# Fitting a nanobody to a cold-shock protein

The surface this nanobody covers is built mostly from β-strands, with loops and a little helix at its edges, and it mixes aromatic, polar and charged side chains. It belongs to a cold-shock protein from Bacteroidota.

Target sequence: MSPENIPLGIPKLENLPVDPIRSGTVTFFNESKGYGFIRDAQTQESLFVHVNGIAEQIKEGNTVTFQVEKGAKGLNAVKVKRLAK

Starting nanobody: QVQLVESGGGLVQAGGTLKLSCAASGSLSDDNDMAWYRQAPGKQRELVASIYTSGGTEYADSVKGRFTISKDNAENTLYLRMNSLKPEDTAVYYCKAEEYEEYSPEEYWGQGTQVTVSS

In silico complex, binder last:
């Protein structure tokens, strides 16, 4: 990661309470690759989501709810549910 | 690796127009998005507008209809045209690029460009 010039002032997901339902926007999704990313609405951090963590089809631009789970390679979004078509 | 350089900020009267540019000095992978964020003194940094990998766009409610994000893939440059500027738009504007890979995206930020809108 390159040096940062200015503090972001945004809390990190890893420092939030264990069980909040989060919301965010799907910024990338590729069904054939089996994964995507969700930008958390509060922290602006990108979270990895595997298709197994998604209850319904999503696409870029969808607003979703999700929970955060610690996976083998970091934090993942799970139980992803679309809020609007 | 990618470096992002913003330009086009400055002082402008309310109602005016500015066009911000963000030049990327390297090549982003095909699975990327680019965005503009802004941060006013004492406030959290907020998303202003983004372009997804697919080419679709997203805007904050506060700027819809006034700002237009666009990208010139041949010049590797992101733009933000800001019309009908308000004093509330005063902030440092940051360019962000994000490359998507399985598990961990690679993230790049510019240094920021100041936009000041006088009443």
């Amino acid at each position: 990661m390159s040096p940062e010039n200015i503090p972001l002032g945004i809390p990190k997901l890893e420092n939030l309470p264990v069980d909040p339902i989060r919301s965010g926007t799907v910024t990338f999704f590729n069904e054939s690759k089996g994964y995507g990313f969700i930008r958390d609405a509060q922290t602006q951090e990108s979270l990895f989501v595997h298709v197994n963590g998604i209850a319904e089809q999503i696409k870029e631009g969808n607003t979703v709810t999700f929970q955060v789970e610690k996976g083998a390679k970091g934090l993942n979004a799970v139980k992803v549910k679309r809020l609007a078509k | 690796q990618v470096q992002l350089v913003e330009s086009g900020g400055g002082l402008v009267q309310a109602g005016g127009t500015l066009k911000l540019s963000c030049a990327a000095s390297g090549s982003l992978s095909d699975d990327n998005d680019m965005a503009w964020y802004r941060q006013a003194p004492g406030k959290q940094r907020e998303l202003v507008a983004s372009i997804y990998t697919s080419g679709g766009t997203e805007y904050a409610d506060s700027v819809k209809g006034r700002f237009t994000i666009s990208k010139d893939n041949a010049e590797n440059t992101l733009y933000l045209r800001m019309n009908s500027l308000k004093p509330e738009d005063t902030a440092v504007y940051y360019c962000k690029a994000e490359e998507y890979e399985e598990y961990s995206p690679e993230e790049y930020w510019g240094q920021g460009t100041q936009v000041t809108v006088s009443s």

Every structure and binding outcome here is computed, not measured. Numbering is sequential along each chain, not by an antibody scheme. Each variant is made from and compared with the current lead, initially the starting nanobody, which has no reliably predicted placement on the target.

## 1. Tyr103Met

Problem: If we introduce Tyr103Met in CDR3, should we expect the binder to improve?

Solution: No, expect a decline. A flexible thioether chain replaces an aromatic ring, but neither version docks reliably, so contacts cannot explain the loss.

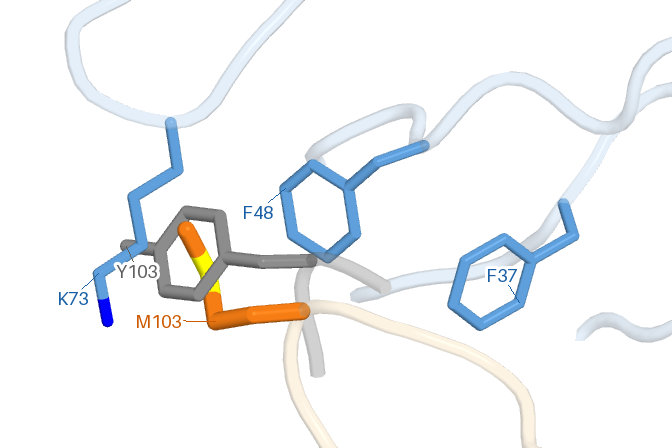
Tyr103Met near target Phe37, Phe48 and Lys73, with the old side chain gray, the new one orange and target residues blue. Dashes in these pictures mark polar contacts in a single prediction; the discussion ignores those that don't recur across predictions.

## 2. Ser54Asp

Problem: What is the expected affinity change for Ser54Asp in CDR2?

Solution: A predicted decrease. A small hydroxyl gives way to a negative charge, and the placement stays too uncertain to show why that hurts.

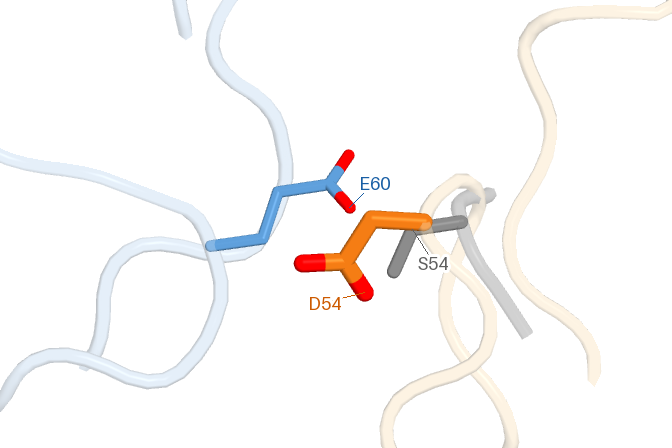
Ser54Asp beside target Glu60.

## 3. Ser104Phe

Problem: Is predicted binding enhanced by Ser104Phe in CDR3?

Solution: No, it is essentially unaltered. The variant does find a credible placement, with its new ring against target Lys73, but this brings no overall gain and we keep serine.

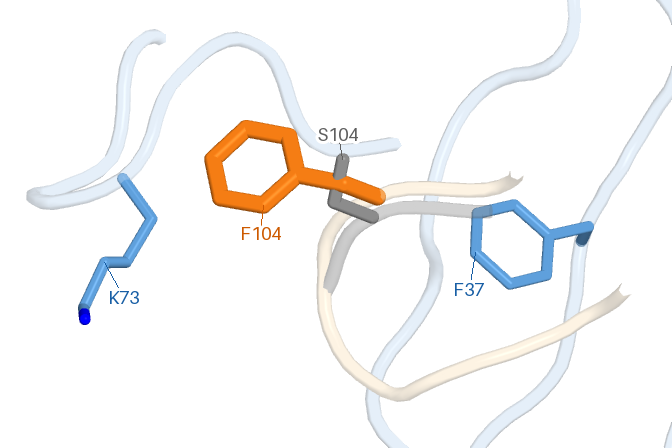
Ser104Phe with target Phe37 and Lys73.

## 4. Lys96Thr

Problem: Lys96Thr, at the base of CDR3, would impair recognition of the target. True?

Solution: True, recognition is predicted to suffer. A long, positive side chain becomes short and neutral. With docking unresolved for both, the cause is unclear.

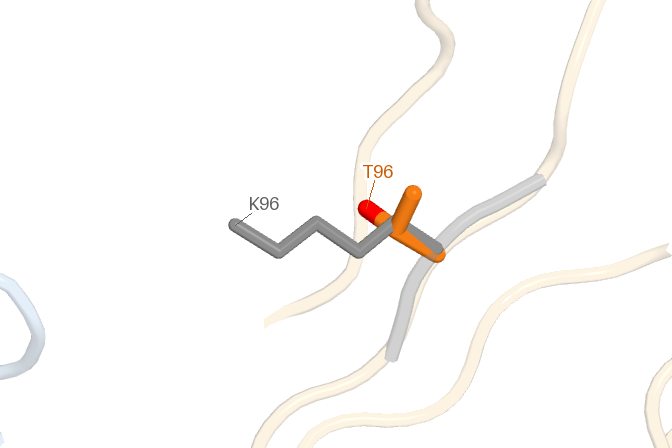
Lys96Thr, with the old binder laid onto the new pose and no target residue close enough to draw.

## 5. Glu106Tyr

Problem: What is your best estimate: does Glu106Tyr in CDR3 strengthen, weaken or preserve binding?

Solution: Weakens, by this estimate. Trading an acid for a ring offers more surface for packing, yet no dependable interface emerges.

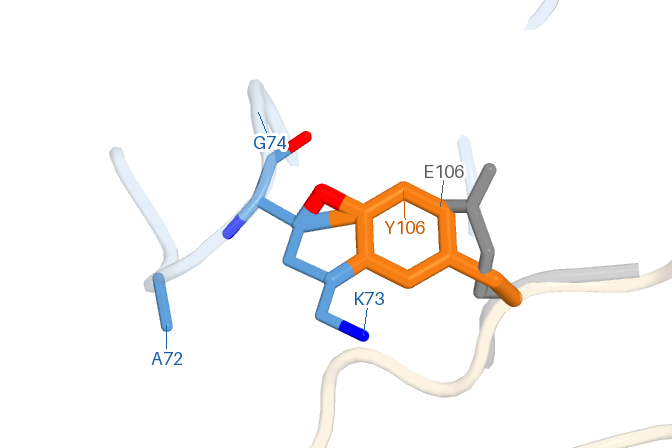
Glu106Tyr near target Ala72, Lys73 and Gly74, with the old binder laid onto the new pose.

## 6. Tyr100Trp

Problem: What is the predicted verdict on Tyr100Trp in CDR3?

Solution: Unfavorable: weaker modelled binding. Tryptophan is bulkier and lacks the hydroxyl, but without a settled placement we cannot say which difference matters.

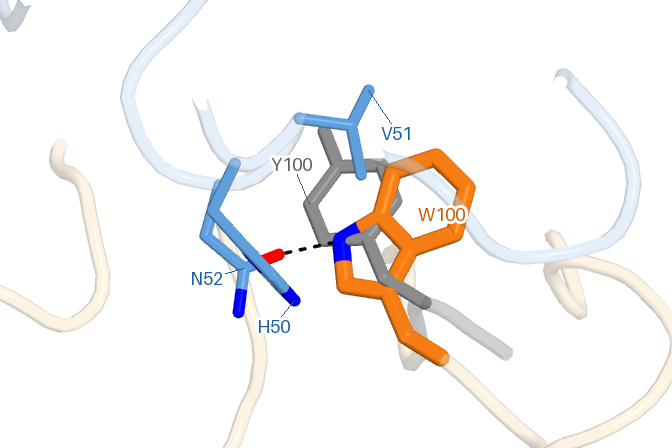
Tyr100Trp near target His50, Val51 and Asn52, with the old binder laid onto the new pose.

## 7. Ser54Leu

Problem: Should we expect Ser54Leu to improve the binder?

Solution: No, expect a decline, with docking still unresolved. Both an acid and a hydrophobe fare worse here, suggesting that this CDR2 position prefers something small and neutral.

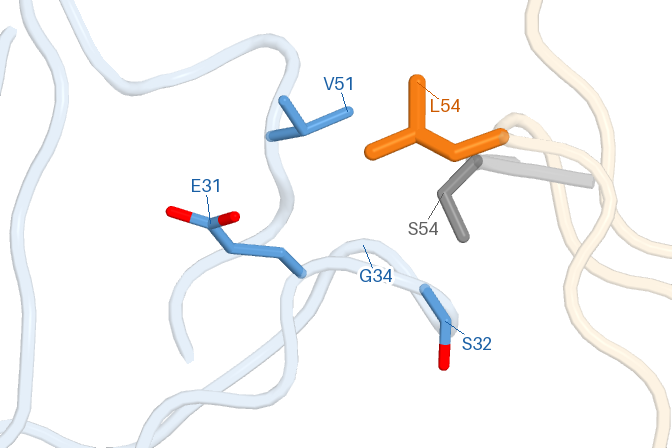
Ser54Leu near target Glu31, Ser32, Gly34 and Val51, with the old binder laid onto the new pose.

## 8. Asp33Glu, Tyr52Lys and Pro105Lys

Problem: What affinity change should we expect from combining Asp33Glu, Tyr52Lys and Pro105Lys?

Solution: None to speak of is predicted. A longer acid in CDR1 and new positive charges in CDR2 and CDR3 leave the placement uncertain. Individual effects could cancel, and none of the three is kept.

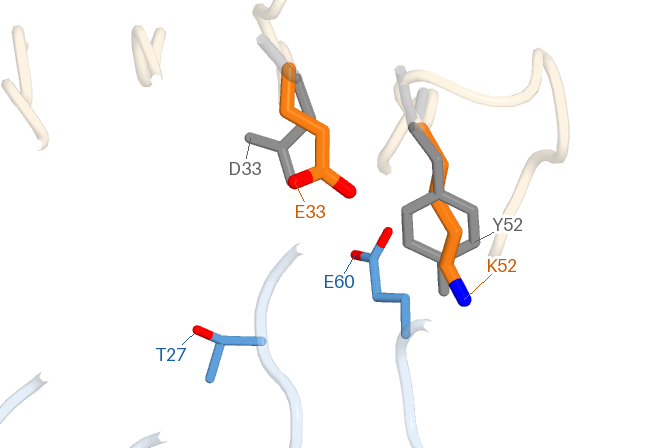
Tyr52Lys and Asp33Glu near target Thr27 and Glu60, with the old binder laid onto the new pose.

## 9. Asp31Ser

Problem: Does Asp31Ser in CDR1 enhance predicted binding?

Solution: No, it diminishes it. The substitution removes a negative charge, but neither design has trustworthy contacts to compare.

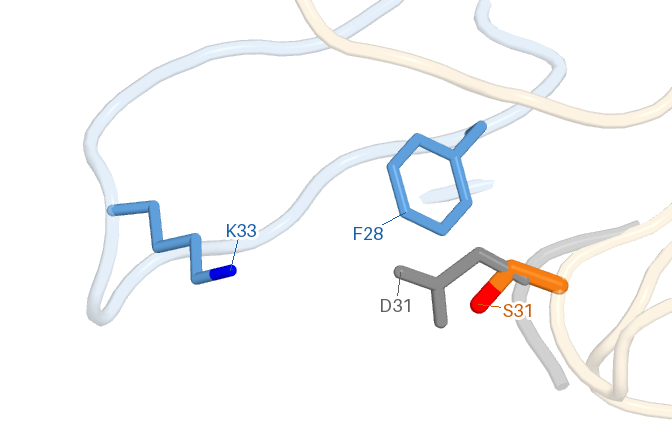
Asp31Ser with target Phe28 and Lys33.

## 10. Pro105Ser

Problem: Pro105Ser in CDR3 would impair recognition of the target. True?

Solution: Not true; predicted recognition improves greatly. The nanobody now docks convincingly, with Ser105 resting against target Phe37. Proline restricts the backbone, so serine may free CDR3 to fit the aromatic surface. Pro105Ser gives us a new current lead.

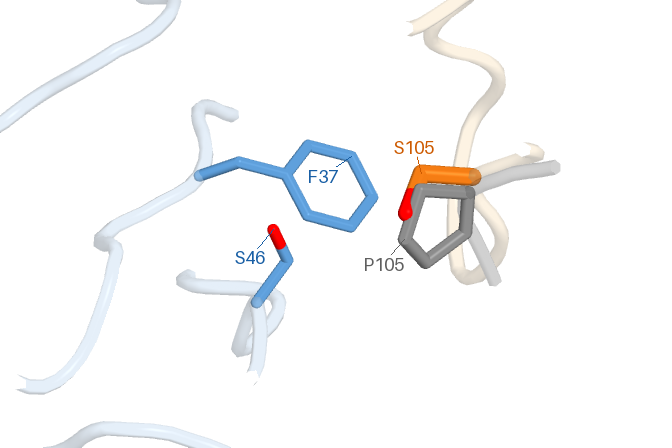
Pro105Ser with target Phe37 and Ser46.

## 11. Tyr103His

Problem: Would you estimate that Tyr103His strengthens, weakens or preserves binding?

Solution: Weakens it greatly, by this estimate. In the current lead, Tyr103 lies against target Phe48 and Lys73; with histidine, reliable docking is lost. Since methionine also fares worse, this site probably needs tyrosine's broad ring.

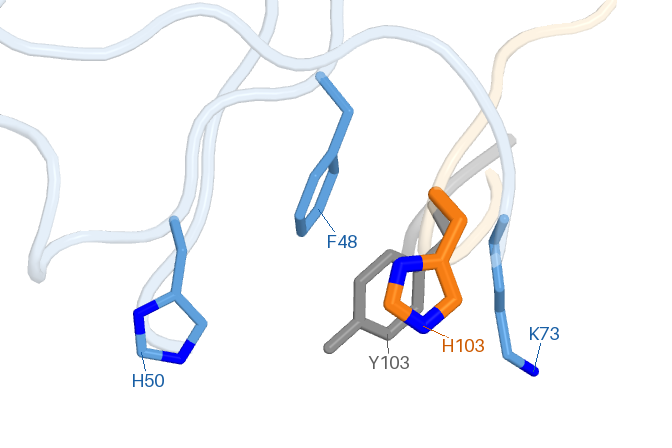
Tyr103His near target Phe48, His50 and Lys73, with the variant laid onto the earlier design's pose.

## 12. Lys96Pro

Problem: What is the modelled verdict on Lys96Pro?

Solution: Unfavorable: much weaker predicted binding. Lys96 sits near target Arg39, a pairing of like charges, yet proline here leaves no convincing placement. Threonine also hurts, so lysine may support the base of CDR3 in a way target contacts do not reveal.

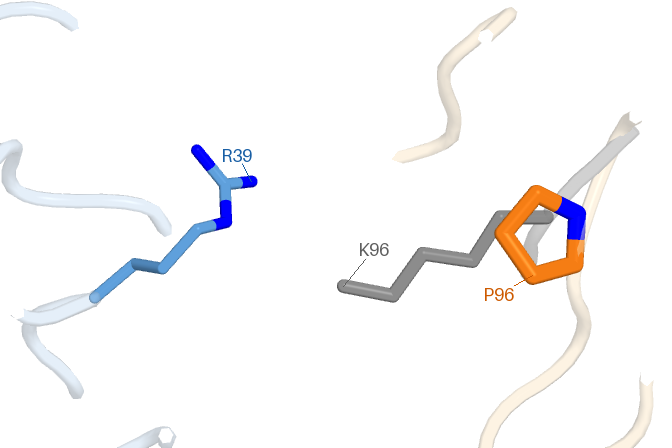
Lys96Pro near target Arg39, with the variant laid onto the earlier design's pose.

## 13. Tyr100Met

Problem: If we introduce Tyr100Met, should we expect an improvement?

Solution: No, expect a decline. Tyr100 hydrogen-bonds to target Thr27 and packs against Thr27, Phe28 and Phe37. Methionine keeps only the phenylalanine contacts, and binder Glu58 leaves target Gly61. Together with the tryptophan result, this suggests that tyrosine's particular pairing of ring and hydroxyl matters.

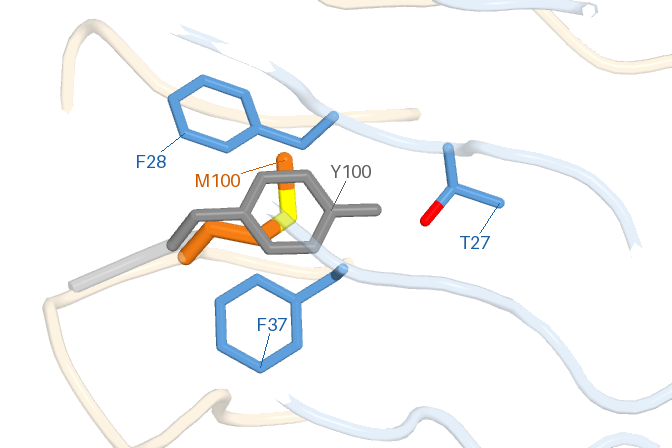
Tyr100Met with target Thr27, Phe28 and Phe37.

## 14. Tyr52Phe

Problem: What is the expected affinity change for Tyr52Phe in CDR2?

Solution: A predicted increase. Either ring lies against target Thr27, Glu60 and Gly61, so the differences arise nearby. Binder Thr53 gains a backbone hydrogen bond with target Glu60, and binder Glu58 trades its Gly61 contact for a salt bridge with target Arg39. Binder Tyr100 stops packing against Thr27.

Dropping the hydroxyl may let CDR2 settle into better polar pairings. Tyr52Phe joins the current lead.

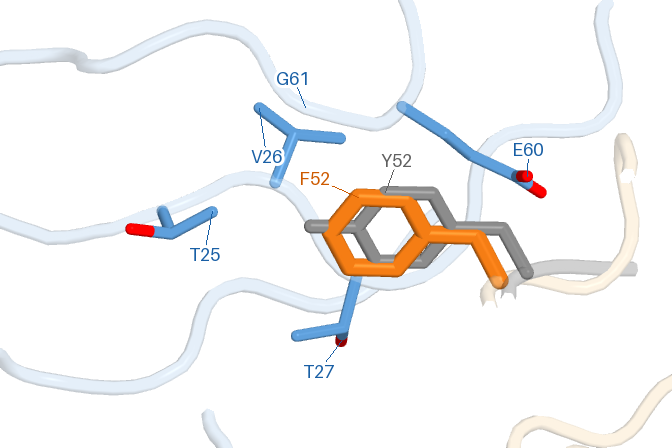
Tyr52Phe with target Thr25, Val26, Thr27, Glu60 and Gly61.

## 15. Asn32His

Problem: Is predicted binding enhanced by Asn32His in CDR1?

Solution: No, it is diminished. Neither side chain holds a consistent contact with the target, but the backbone hydrogen bond between binder Thr53 and target Glu60 disappears. The larger ring may disturb neighboring CDR2.

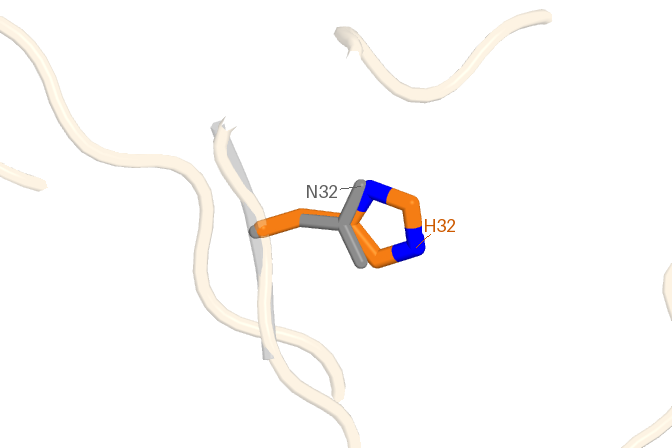
Asn32His, with no target residue close enough to draw.

## 16. Asp33Ser, Glu102Ile and Glu107Gln

Problem: Combining Asp33Ser, Glu102Ile and Glu107Gln would impair recognition. True?

Solution: Not true; recognition is predicted to improve. In CDR1, Ser33 only grazes target Thr27, as aspartate does. In CDR3, Ile102 keeps glutamate's backbone hydrogen bond to target Tyr35 and its packing against Tyr35 and Phe48. Gln107 brushes target Pro3 and Ser46, where glutamate has no lasting contact. Binder Tyr100 also packs against Thr27 again.

A hydrophobe plausibly suits those two rings better than an acid, and shedding three negative charges may help, but we cannot credit any one substitution. All three enter the current lead.

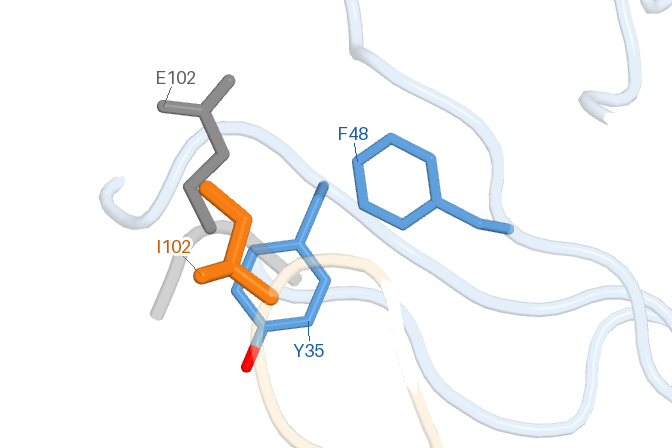
Glu102Ile with target Tyr35 and Phe48.

## 17. Ser33Tyr, Ser50Ile and Phe52Lys

Problem: By your estimate, do Ser33Tyr, Ser50Ile and Phe52Lys together strengthen, weaken or preserve binding?

Solution: They weaken it greatly, by this estimate. In the current lead, Ser33 and CDR2's Ser50 lightly touch target Thr27 and Arg39 respectively, while Phe52 covers Thr27, Glu60 and Gly61. The variant has no dependable placement. Crowding at the serine positions or loss of the ring could be responsible; we cannot separate them.

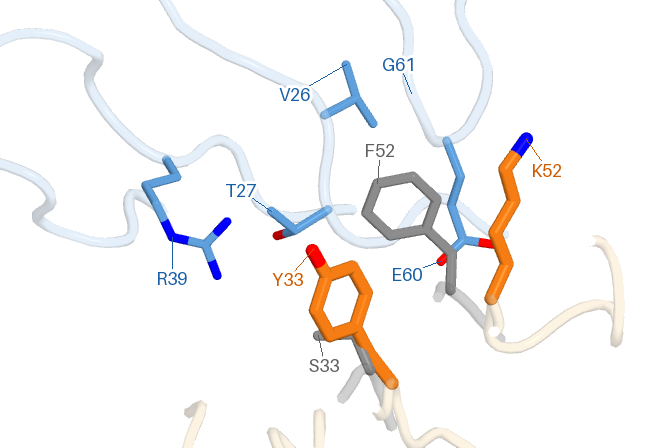
Phe52Lys and Ser33Tyr with target Val26, Thr27, Arg39, Glu60 and Gly61.

## What this target wants

The best design is variant 16, carrying Asp33Ser, Tyr52Phe, Glu102Ile, Pro105Ser and Glu107Gln. It has a confidently modelled interface and far better predicted binding than the start.

Final sequence: QVQLVESGGGLVQAGGTLKLSCAASGSLSDDNSMAWYRQAPGKQRELVASIFTSGGTEYADSVKGRFTISKDNAENTLYLRMNSLKPEDTAVYYCKAEEYEIYSSEQYWGQGTQVTVSS

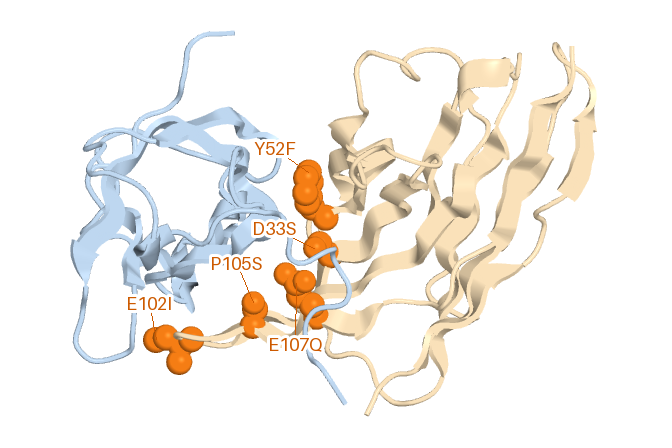
The final complex, with the target pale blue, the binder pale orange and side chains that differ from the start as orange spheres.

The predictions favor a CDR3 that covers the target's aromatic residues. Tyr100 supplies a ring for Phe28 and Phe37 and a hydrogen bond to Thr27, while Tyr103 meets Phe48 and Lys73. Hydrophobic Ile102 lies against Tyr35 and Phe48, and serine suits position 105, beside Phe37, far better than proline.

In CDR2, they favor phenylalanine at 52, with small polar Thr53 and Ser54 hydrogen-bonding to target Glu60. Binder acids find partners nearby: Asp31 with target Lys33, Glu58 with Arg39, and Glu98 with Ser46. Framework Arg45 adds packing against target Ile6.

The predictions argue against replacing binder Tyr100, Tyr103, Asp31 or Ser54, putting histidine at 32, or adding bulk at 33 and 50 while removing the ring at 52. They also favor keeping Lys96, despite the like charge nearby on the target.